Nanobody design against the toxin RelE

The target was the toxin RelE from Bacilli.

Target sequence: MKKYNFDVYEKENGEAPFLEYLDSLDVKSRAKILRAITIVEDFGVHSPPGYIDHLDDGIYELRVKFSSNIFRCLYFHFSNNKYIITHGFTKKTQKTPSREITKSKEYRKDYLERKGDKDEK

Starting nanobody, numbered sequentially along the chain: EVQLVESGGGVVQPGGSLRLSCAASGFIFDFLAMSWVRQAPGKGPEWVSSILMVLDYPLYADSVKGRFTISRDNSKNTLYLQMNSLRPEDTALYYCARDDKYDGDSILNLDFDHSSQGTLVTVSS

Backbone model:
Amino acid sequence: MKKYNFDVYEKENGEAPFLEYLDSLDVKSRAKILRAITIVEDFGVHSPPGYIDHLDDGIYELRVKFSSNIFRCLYFHFSNNKYIITHGFTKKTQKTPSREITKSKEYRKDYLERKGDKDEK
Amino acid sequence: EVQLVESGGGVVQPGGSLRLSCAASGFIFDFLAMSWVRQAPGKGPEWVSSILMVLDYPLYADSVKGRFTISRDNSKNTLYLQMNSLRPEDTALYYCARDDKYDGDSILNLDFDHSSQGTLVTVSS
């Protein structure tokens, strides 16, 4: 019944940038981010205001405000209801830095090249 | 009715390994996390590890990080705890628990909606 089904991007060596980001956070901040991901999975585009936004060229942002920080998770749509989180970062500014958008696009390209090959089977 | 049944406890020498299992059945509601909790003789309960339903994301207490690995088999509704490099201070009754309202405080306060009976792990020479 989920509107979105999130997975995380993994590099070829198995490292997952988003999971590394979560590991760098304290327990409460991490819990708030993971809770927000659950909410977005349930509501999709109808998520409460401020939770998700389109940034550029199919790169989206999930935002979590907690304890005067803004945690940001970039993701893209893969197929059907499956969405892939590429990485996360913490910024106080209203605007997502262009380098983070570029990084998400690079991760998307890598994901699609390797996952597309596996799914053809 | 929700039921949690654990297994895999036993006696092992320091440096050894054990794998605990927790089979879950009778789910009525979506829940956010599954956890392992332990209680050493004469001590209060101590949170060990959690895995969140979203992303199967693992969390560990500092005392077990790097030695224990939590995982889940969604097709079998079973939670696992792989315990490596066991120490005498890991001796405890280990039980699994379900958390339907997860936010960092529920783990810290051990505020779970369902818990199993527990399986004893003894680490001694």

Every structure and binding outcome described here was predicted, and none was measured.

The first candidate changed the binder's Leu32 to Asp, Leu55 to Val, Tyr57 to Asp and Asp105 to Glu. Leu32 had rested on target Arg35 and Thr38, Leu55 had met target Val8 and Phe18, and Asp105 had formed a salt bridge with target Lys28. Tyr57 had lain against target Leu19, Leu22, Arg30 and Leu34 while hydrogen bonding to the backbone and side chain of target Asp23. By the model, the candidate was less likely to bind, and the starting design remained the parent sequence, the one used for further mutation. No reliable pose emerged. Placing carboxylates at two packing positions was a plausible cause, although no single mutation could be blamed.

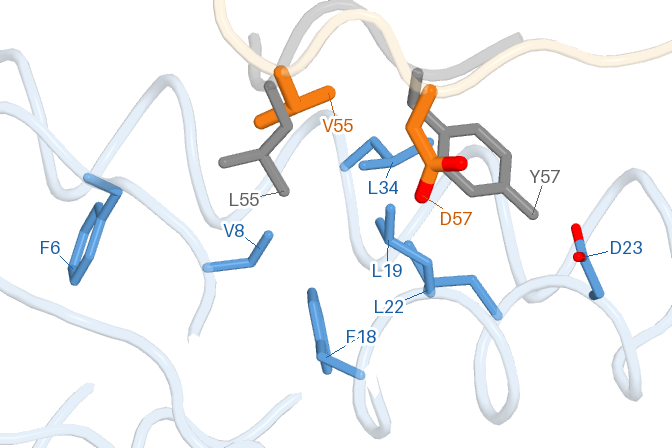
Tyr57 to Asp and Leu55 to Val are laid onto the earlier pose near target Val8, Phe18, Asp23 and Leu34, with old side chains gray, new ones orange and target residues blue. These views use one predicted model apiece and draw its polar contacts as dashes; the description keeps to bonds found in a majority of the models.

Next came Tyr57 to Phe alone, removing the hydroxyl from the ring that sat beside target Leu19, Leu22 and Asp23. This was expected to hurt and was dropped. The nanobody could no longer be placed with confidence. Since Phe preserved the ring, the hydrogen bonds to target Asp23 probably mattered in addition to the hydrophobic packing.

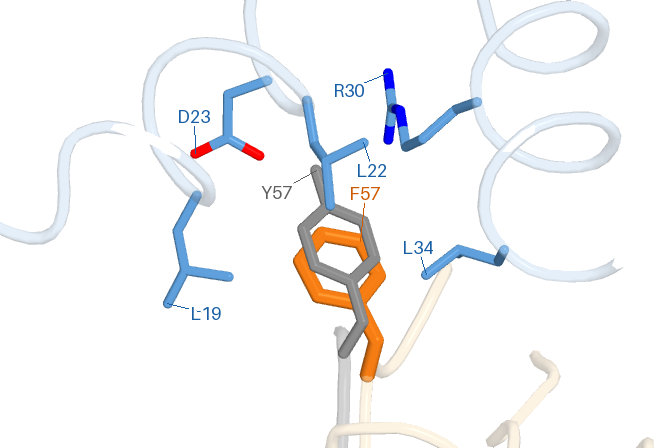
Tyr57 to Phe is shown with target Leu19, Leu22, Asp23, Arg30 and Leu34.

Asn109 to Asp added a negative charge at a binder position with no consistent target contact. The model made this candidate more likely to bind, and it became the parent sequence. Asp109 found no regular partner either, but neighboring Leu108 now leaned on target Val27. The mutation may have shifted the loop or suited the target's nearby lysines, though no direct contact explained the gain.

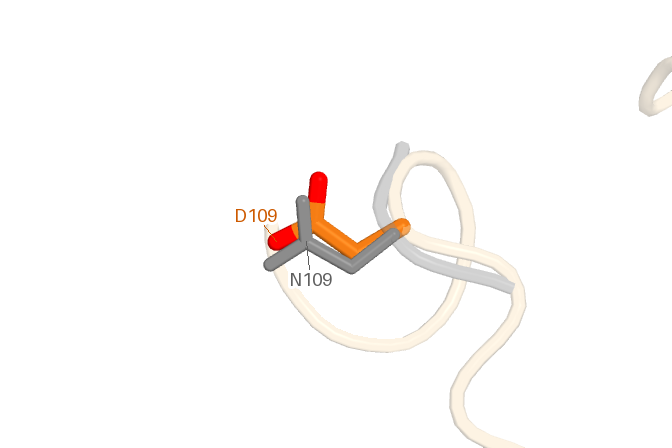
Asn109 to Asp is shown with the old binder laid onto the new pose and no target residue close enough to draw.

The following candidate combined Tyr57 to Arg, Tyr102 to His, Asp103 to Lys and Leu108 to Tyr. In the parent sequence, Tyr57 occupied its site by target Asp23, Tyr102 lay against target Arg35, Asp103 grazed target Lys32, and Leu108 contacted target Val27 and Lys28. The set was expected to hurt badly and was discarded. It gave no dependable pose. Added positive charge may have been repelled by this lysine- and arginine-rich surface, and Tyr57 was again lost, but these effects could not be separated.

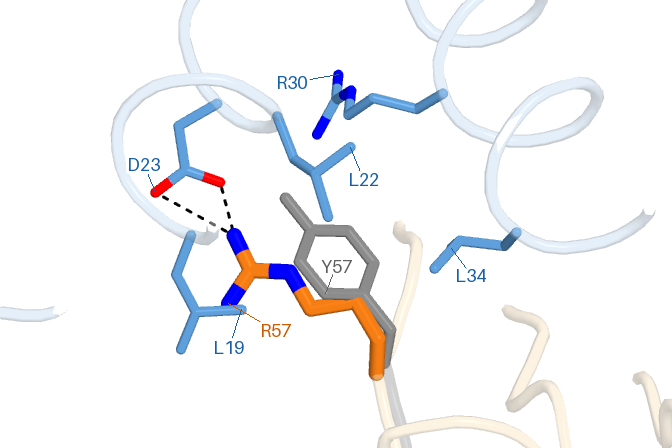
Tyr57 to Arg is shown among target Leu19, Leu22, Asp23, Arg30 and Leu34.

Val54 to Pro, Tyr57 to Phe, Tyr102 to Phe and Gly104 to Ala were then made together. Val54 had packed against target Leu34 and Ile37, and Gly104 had brushed target Ala31 and Lys32, while the tyrosines held their places by target Asp23 and Arg35. Binding became much less likely by the model, so the parent sequence stayed. The predicted placement was too uncertain to yield contacts. Tyr57 to Phe had already been unfavorable alone and probably contributed, while the parts played by the others remained unknown.

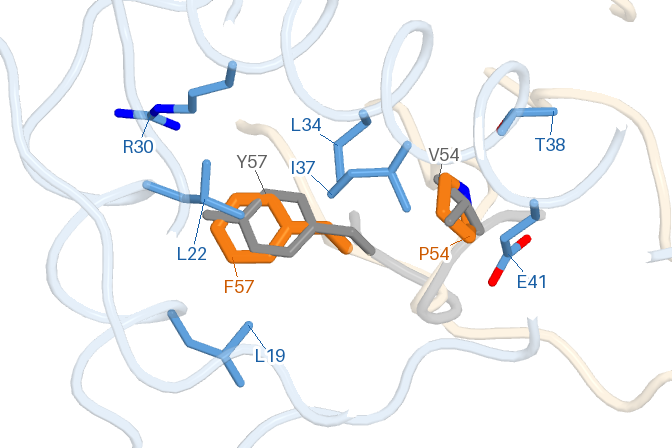
Tyr57 to Phe and Val54 to Pro appear with target Leu19, Leu22, Leu34 and Ile37.

Leu52 to Phe enlarged a binder side chain that touched target Leu34. The mutation was expected to help greatly and was carried forward. Phe52 kept that contact and also reached target Ala31, about one helical turn away, while binder Leu32 regained its packing against target Arg35 and Thr38. Alanine's small side chain leaves room on a helix surface, and the broad ring probably filled that space better than leucine had.

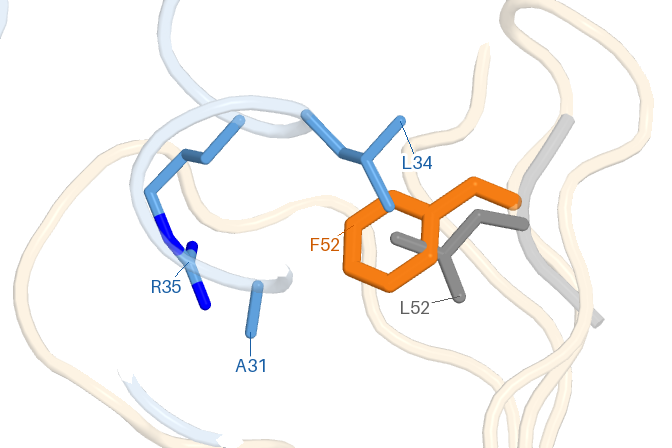
Leu52 to Phe is shown beside target Ala31, Leu34 and Arg35.

Ser106 to Asp altered a binder loop residue that had no regular partner on the target. The predicted likelihood of binding stayed about the same, and Ser106 was retained. The aspartate only skimmed target Lys28 and Lys32. The charges were complementary, but such a glancing approach probably offered little over contact with water.

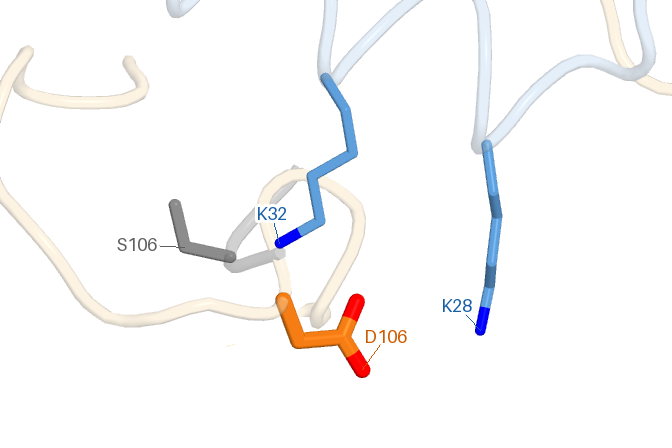
Ser106 to Asp is shown near target Lys28 and Lys32, with the old binder laid onto the new pose.

Another candidate carried Phe52 to Gly, Val54 to Leu, Leu59 to Asn and Ser106 to Leu. Phe52 had covered target Ala31 and Leu34, Val54 had met target Leu34 and Ile37, and Leu59 had rested on target Arg30 and Ala31, whereas Ser106 had no lasting contact. By the model it was far less likely to bind, and it was set aside. No trustworthy arrangement of the complex was found. The combination likely stripped too much nonpolar surface from the face that met the target helix.

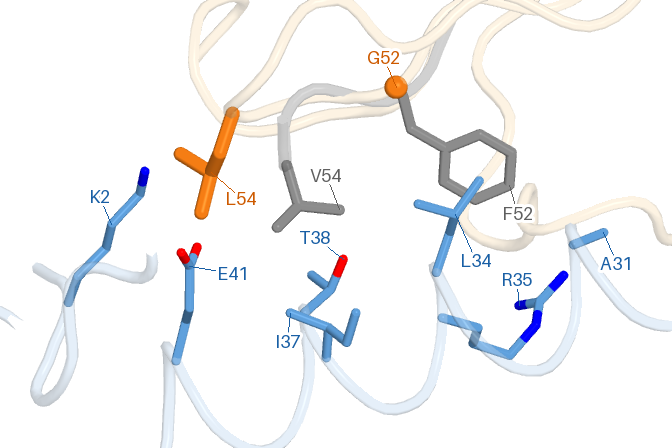
Val54 to Leu and Phe52 to Gly are laid onto the earlier pose beside target Ala31, Leu34, Arg35 and Ile37.

Asp103 to Gly removed a binder side chain that lightly touched target Arg35. This was expected neither to help nor to hurt, and it was not kept. Gly103 hydrogen bonded to the same arginine through its backbone, so one modest interaction may simply have replaced another.

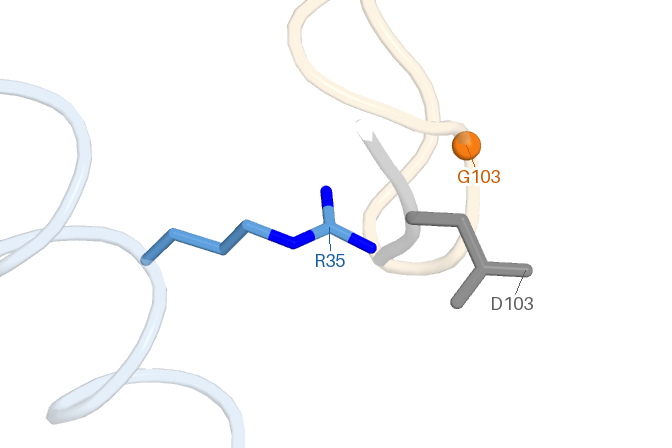
Asp103 to Gly is shown with target Arg35, the old binder laid onto the new pose.

Asp30 to Glu lengthened an acidic binder residue that sat near the like charge of target Asp42. The candidate was about as likely to bind by the model, leaving the parent sequence unchanged. Glu30 no longer sat close to that aspartate and just reached target Met1. Any repulsion it relieved was apparently minor.

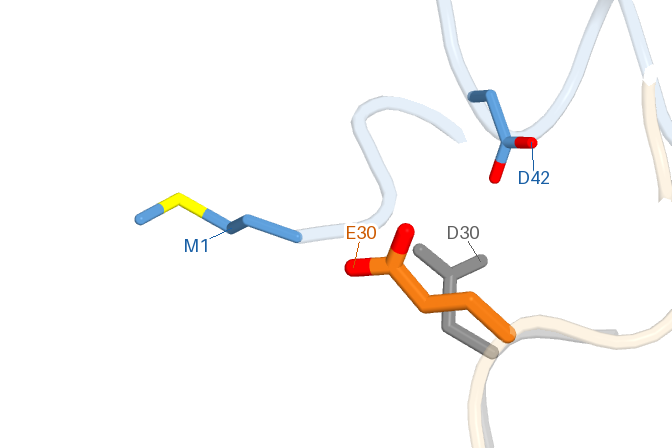
Asp30 to Glu is shown with target Met1 and Asp42.

Asp30 to Glu then returned alongside Phe29 to Ser, Leu110 to Gly and Asp111 to Asn. Apart from Asp30's proximity to target Asp42, none of these binder residues had engaged the target consistently. Together the mutations were expected to help, and all four entered the parent sequence. None of the new residues made a lasting contact, while binder Asp105 lost a salt bridge to target Lys32 and binder Leu108 left target Lys28. The contacts did not explain the gain, which may have come from a change in loop shape.

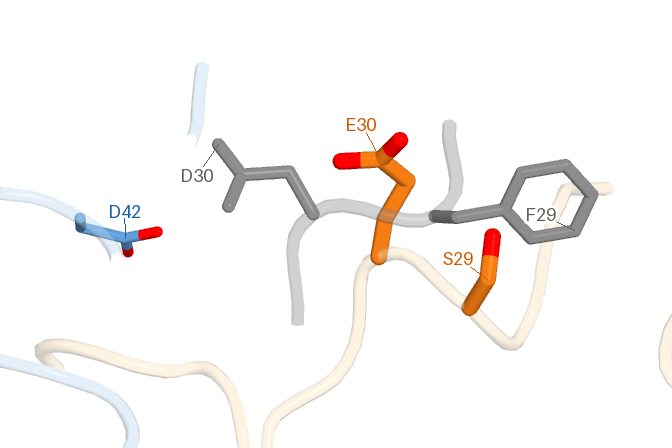
Asp30 to Glu and Phe29 to Ser are shown with target Asp42.

Phe52 to His placed a smaller, polar ring where phenylalanine had covered target Ala31 and Leu34. The model made binding far less likely, and Phe52 stayed. His52 still touched target Leu34 and formed hydrogen bonds to its backbone and to target Thr38, but no longer reached Ala31. Binder Val54 lost target Leu34 and Ile37, and binder Leu32 lost target Arg35, although binder Leu59 and Leu108 picked up target Leu34 and Ala31, respectively. The new hydrogen bonds apparently could not repay the disturbed hydrophobic packing.

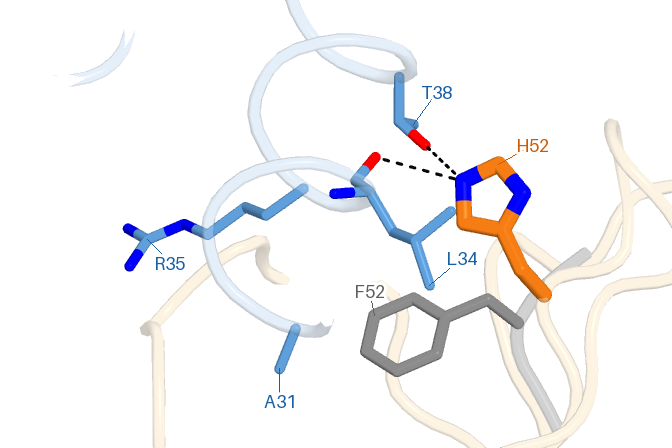
Phe52 to His is shown beside target Ala31, Leu34, Arg35 and Thr38.

Tyr57 to Gly deleted the side chain that joined target Leu19, Leu22, Arg30 and Leu34 and bonded to target Asp23. It was expected to hurt severely and was rejected. Gly57 held no consistent contact. Binder Leu108 gained target Ala31, and binder Lys65 moved clear of the like-charged target Arg30, but neither seemed to compensate for the vacated site. As with the earlier substitutions, the result suggested that this position needed both a ring and a hydroxyl.

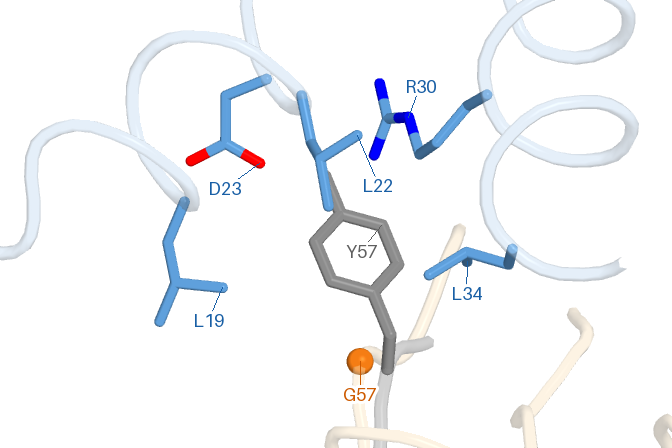
Tyr57 to Gly is shown with target Leu19, Leu22, Asp23, Arg30 and Leu34.

Glu30 to Asp reversed one of the four jointly adopted mutations, at a binder position now without a steady partner. Little change in binding was expected, and Glu30 remained. The restored aspartate was equally unengaged. With this swap neutral in both directions, the earlier gain probably arose among binder positions 29, 110 and 111.

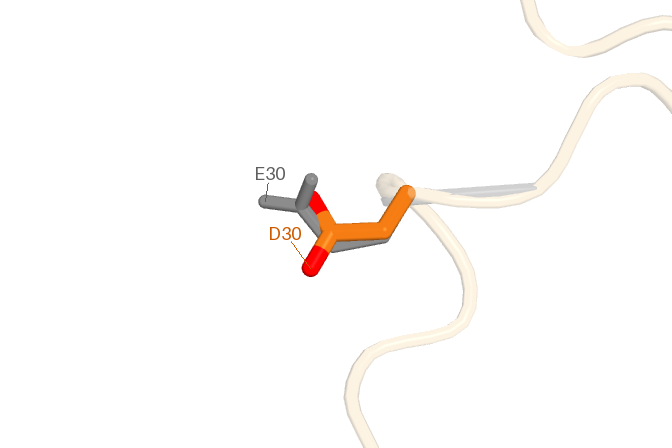
Glu30 to Asp is shown with no target residue near enough to draw.

Asp109 to Asn was another reversal, made when Asp109 had acquired a salt bridge with target Lys32. By the model, the candidate was neither more nor less likely to bind, so Asp109 was kept. Asn109 lacked the bridge and only grazed target Lys28. The earlier benefit of aspartate therefore seemed to depend on the surrounding sequence, which had since changed at position 52 and at the adjacent 110 and 111, among others.

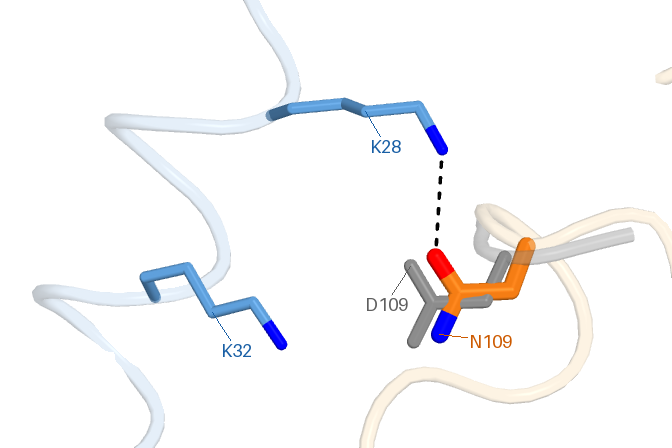
Asp109 to Asn is shown near target Lys28 and Lys32.

Leu55 to Trp put a much larger side chain where leucine had touched target Val8, on a strand, and Phe18, on a helix. It was expected to make no real difference and was not adopted. Trp55 kept both contacts, added target Phe6, Leu34, Ile37 and Ile85, and hydrogen bonded to the Phe6 backbone. However, binder Val54 lost target Ile37 and binder Tyr57 lost target Leu19. The indole seemed to gain its packing at its neighbors' expense.

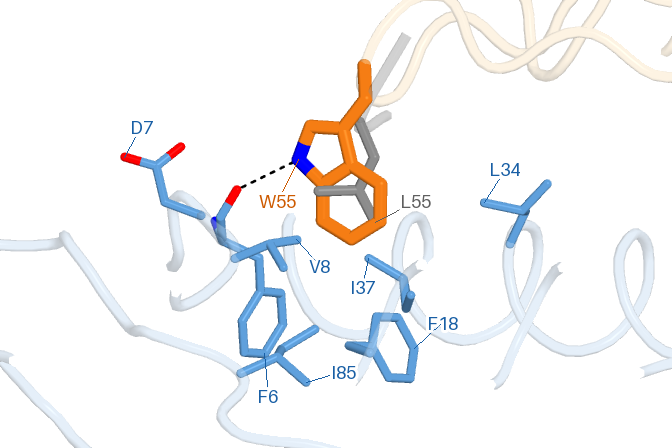
Leu55 to Trp is shown among target Phe6, Val8, Phe18, Leu34, Ile37 and Ile85.

Ser106 to Asp was tried again in the newer parent sequence, where the serine still lacked a regular contact. Predicted binding was about as likely as before, and the mutation was left out. Asp106 did not engage the target steadily. Elsewhere, binder Phe52 reached target Arg35, binder Asp99 formed a salt bridge with that arginine, and binder Leu108 returned to target Lys28, while binder Lys101 gave up target Thr38 and Asp42. These gains and losses may have cancelled.

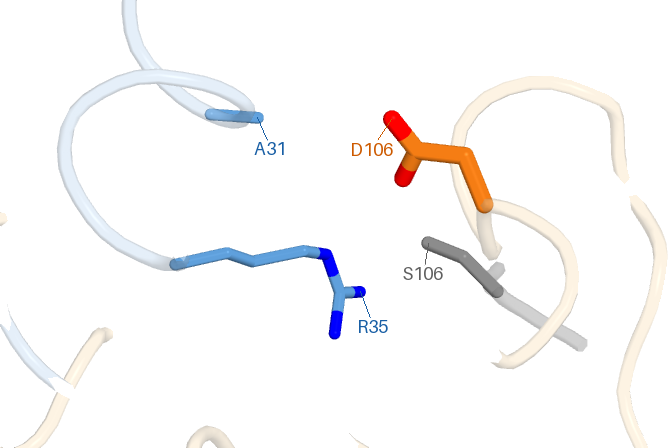
Ser106 to Asp is shown with target Ala31 and Arg35.

The best design overall carried Phe29 to Ser, Asp30 to Glu, Leu52 to Phe, Asn109 to Asp, Leu110 to Gly and Asp111 to Asn. By the model, it was far more likely to bind than the starting nanobody, and its interface was predicted with confidence.

Final sequence: EVQLVESGGGVVQPGGSLRLSCAASGFISEFLAMSWVRQAPGKGPEWVSSIFMVLDYPLYADSVKGRFTISRDNSKNTLYLQMNSLRPEDTALYYCARDDKYDGDSILDGNFDHSSQGTLVTVSS

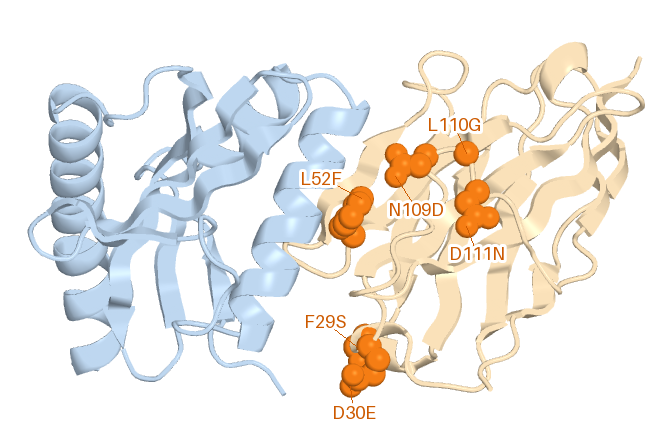
The whole final complex is shown with the target pale blue, the binder pale orange and the side chains that differ from the start as orange spheres.

The predictions favored a binder that laid a hydrophobic patch around target Leu34 and anchored it at target Asp23. Two binder positions had the clearest requirements. Position 57 favored tyrosine, with its ring against the target's leucines and its hydroxyl available to Asp23. Position 52 favored a nonpolar aromatic ring over target Ala31 and Leu34, with Phe well ahead of Leu or His. Binder Leu32, Trp47, Val54, Leu55 and Leu59 completed the packing, though only position 55 was varied alone, and it accepted Trp without benefit.

Around that patch, binder Lys101 and Tyr102 engaged target Asp42, and binder Asp109 paired with target Lys32. Single mutations at peripheral binder positions 30, 103 and 106 made little predicted difference, and the value of an acid at 109 depended on context. The predictions argued against replacing Tyr57 or making position 52 smaller or polar. Less certainly, because the evidence came from combined mutations, they also disfavored polar residues in place of the packing leucines and added positive charge facing the target's lysines and arginines.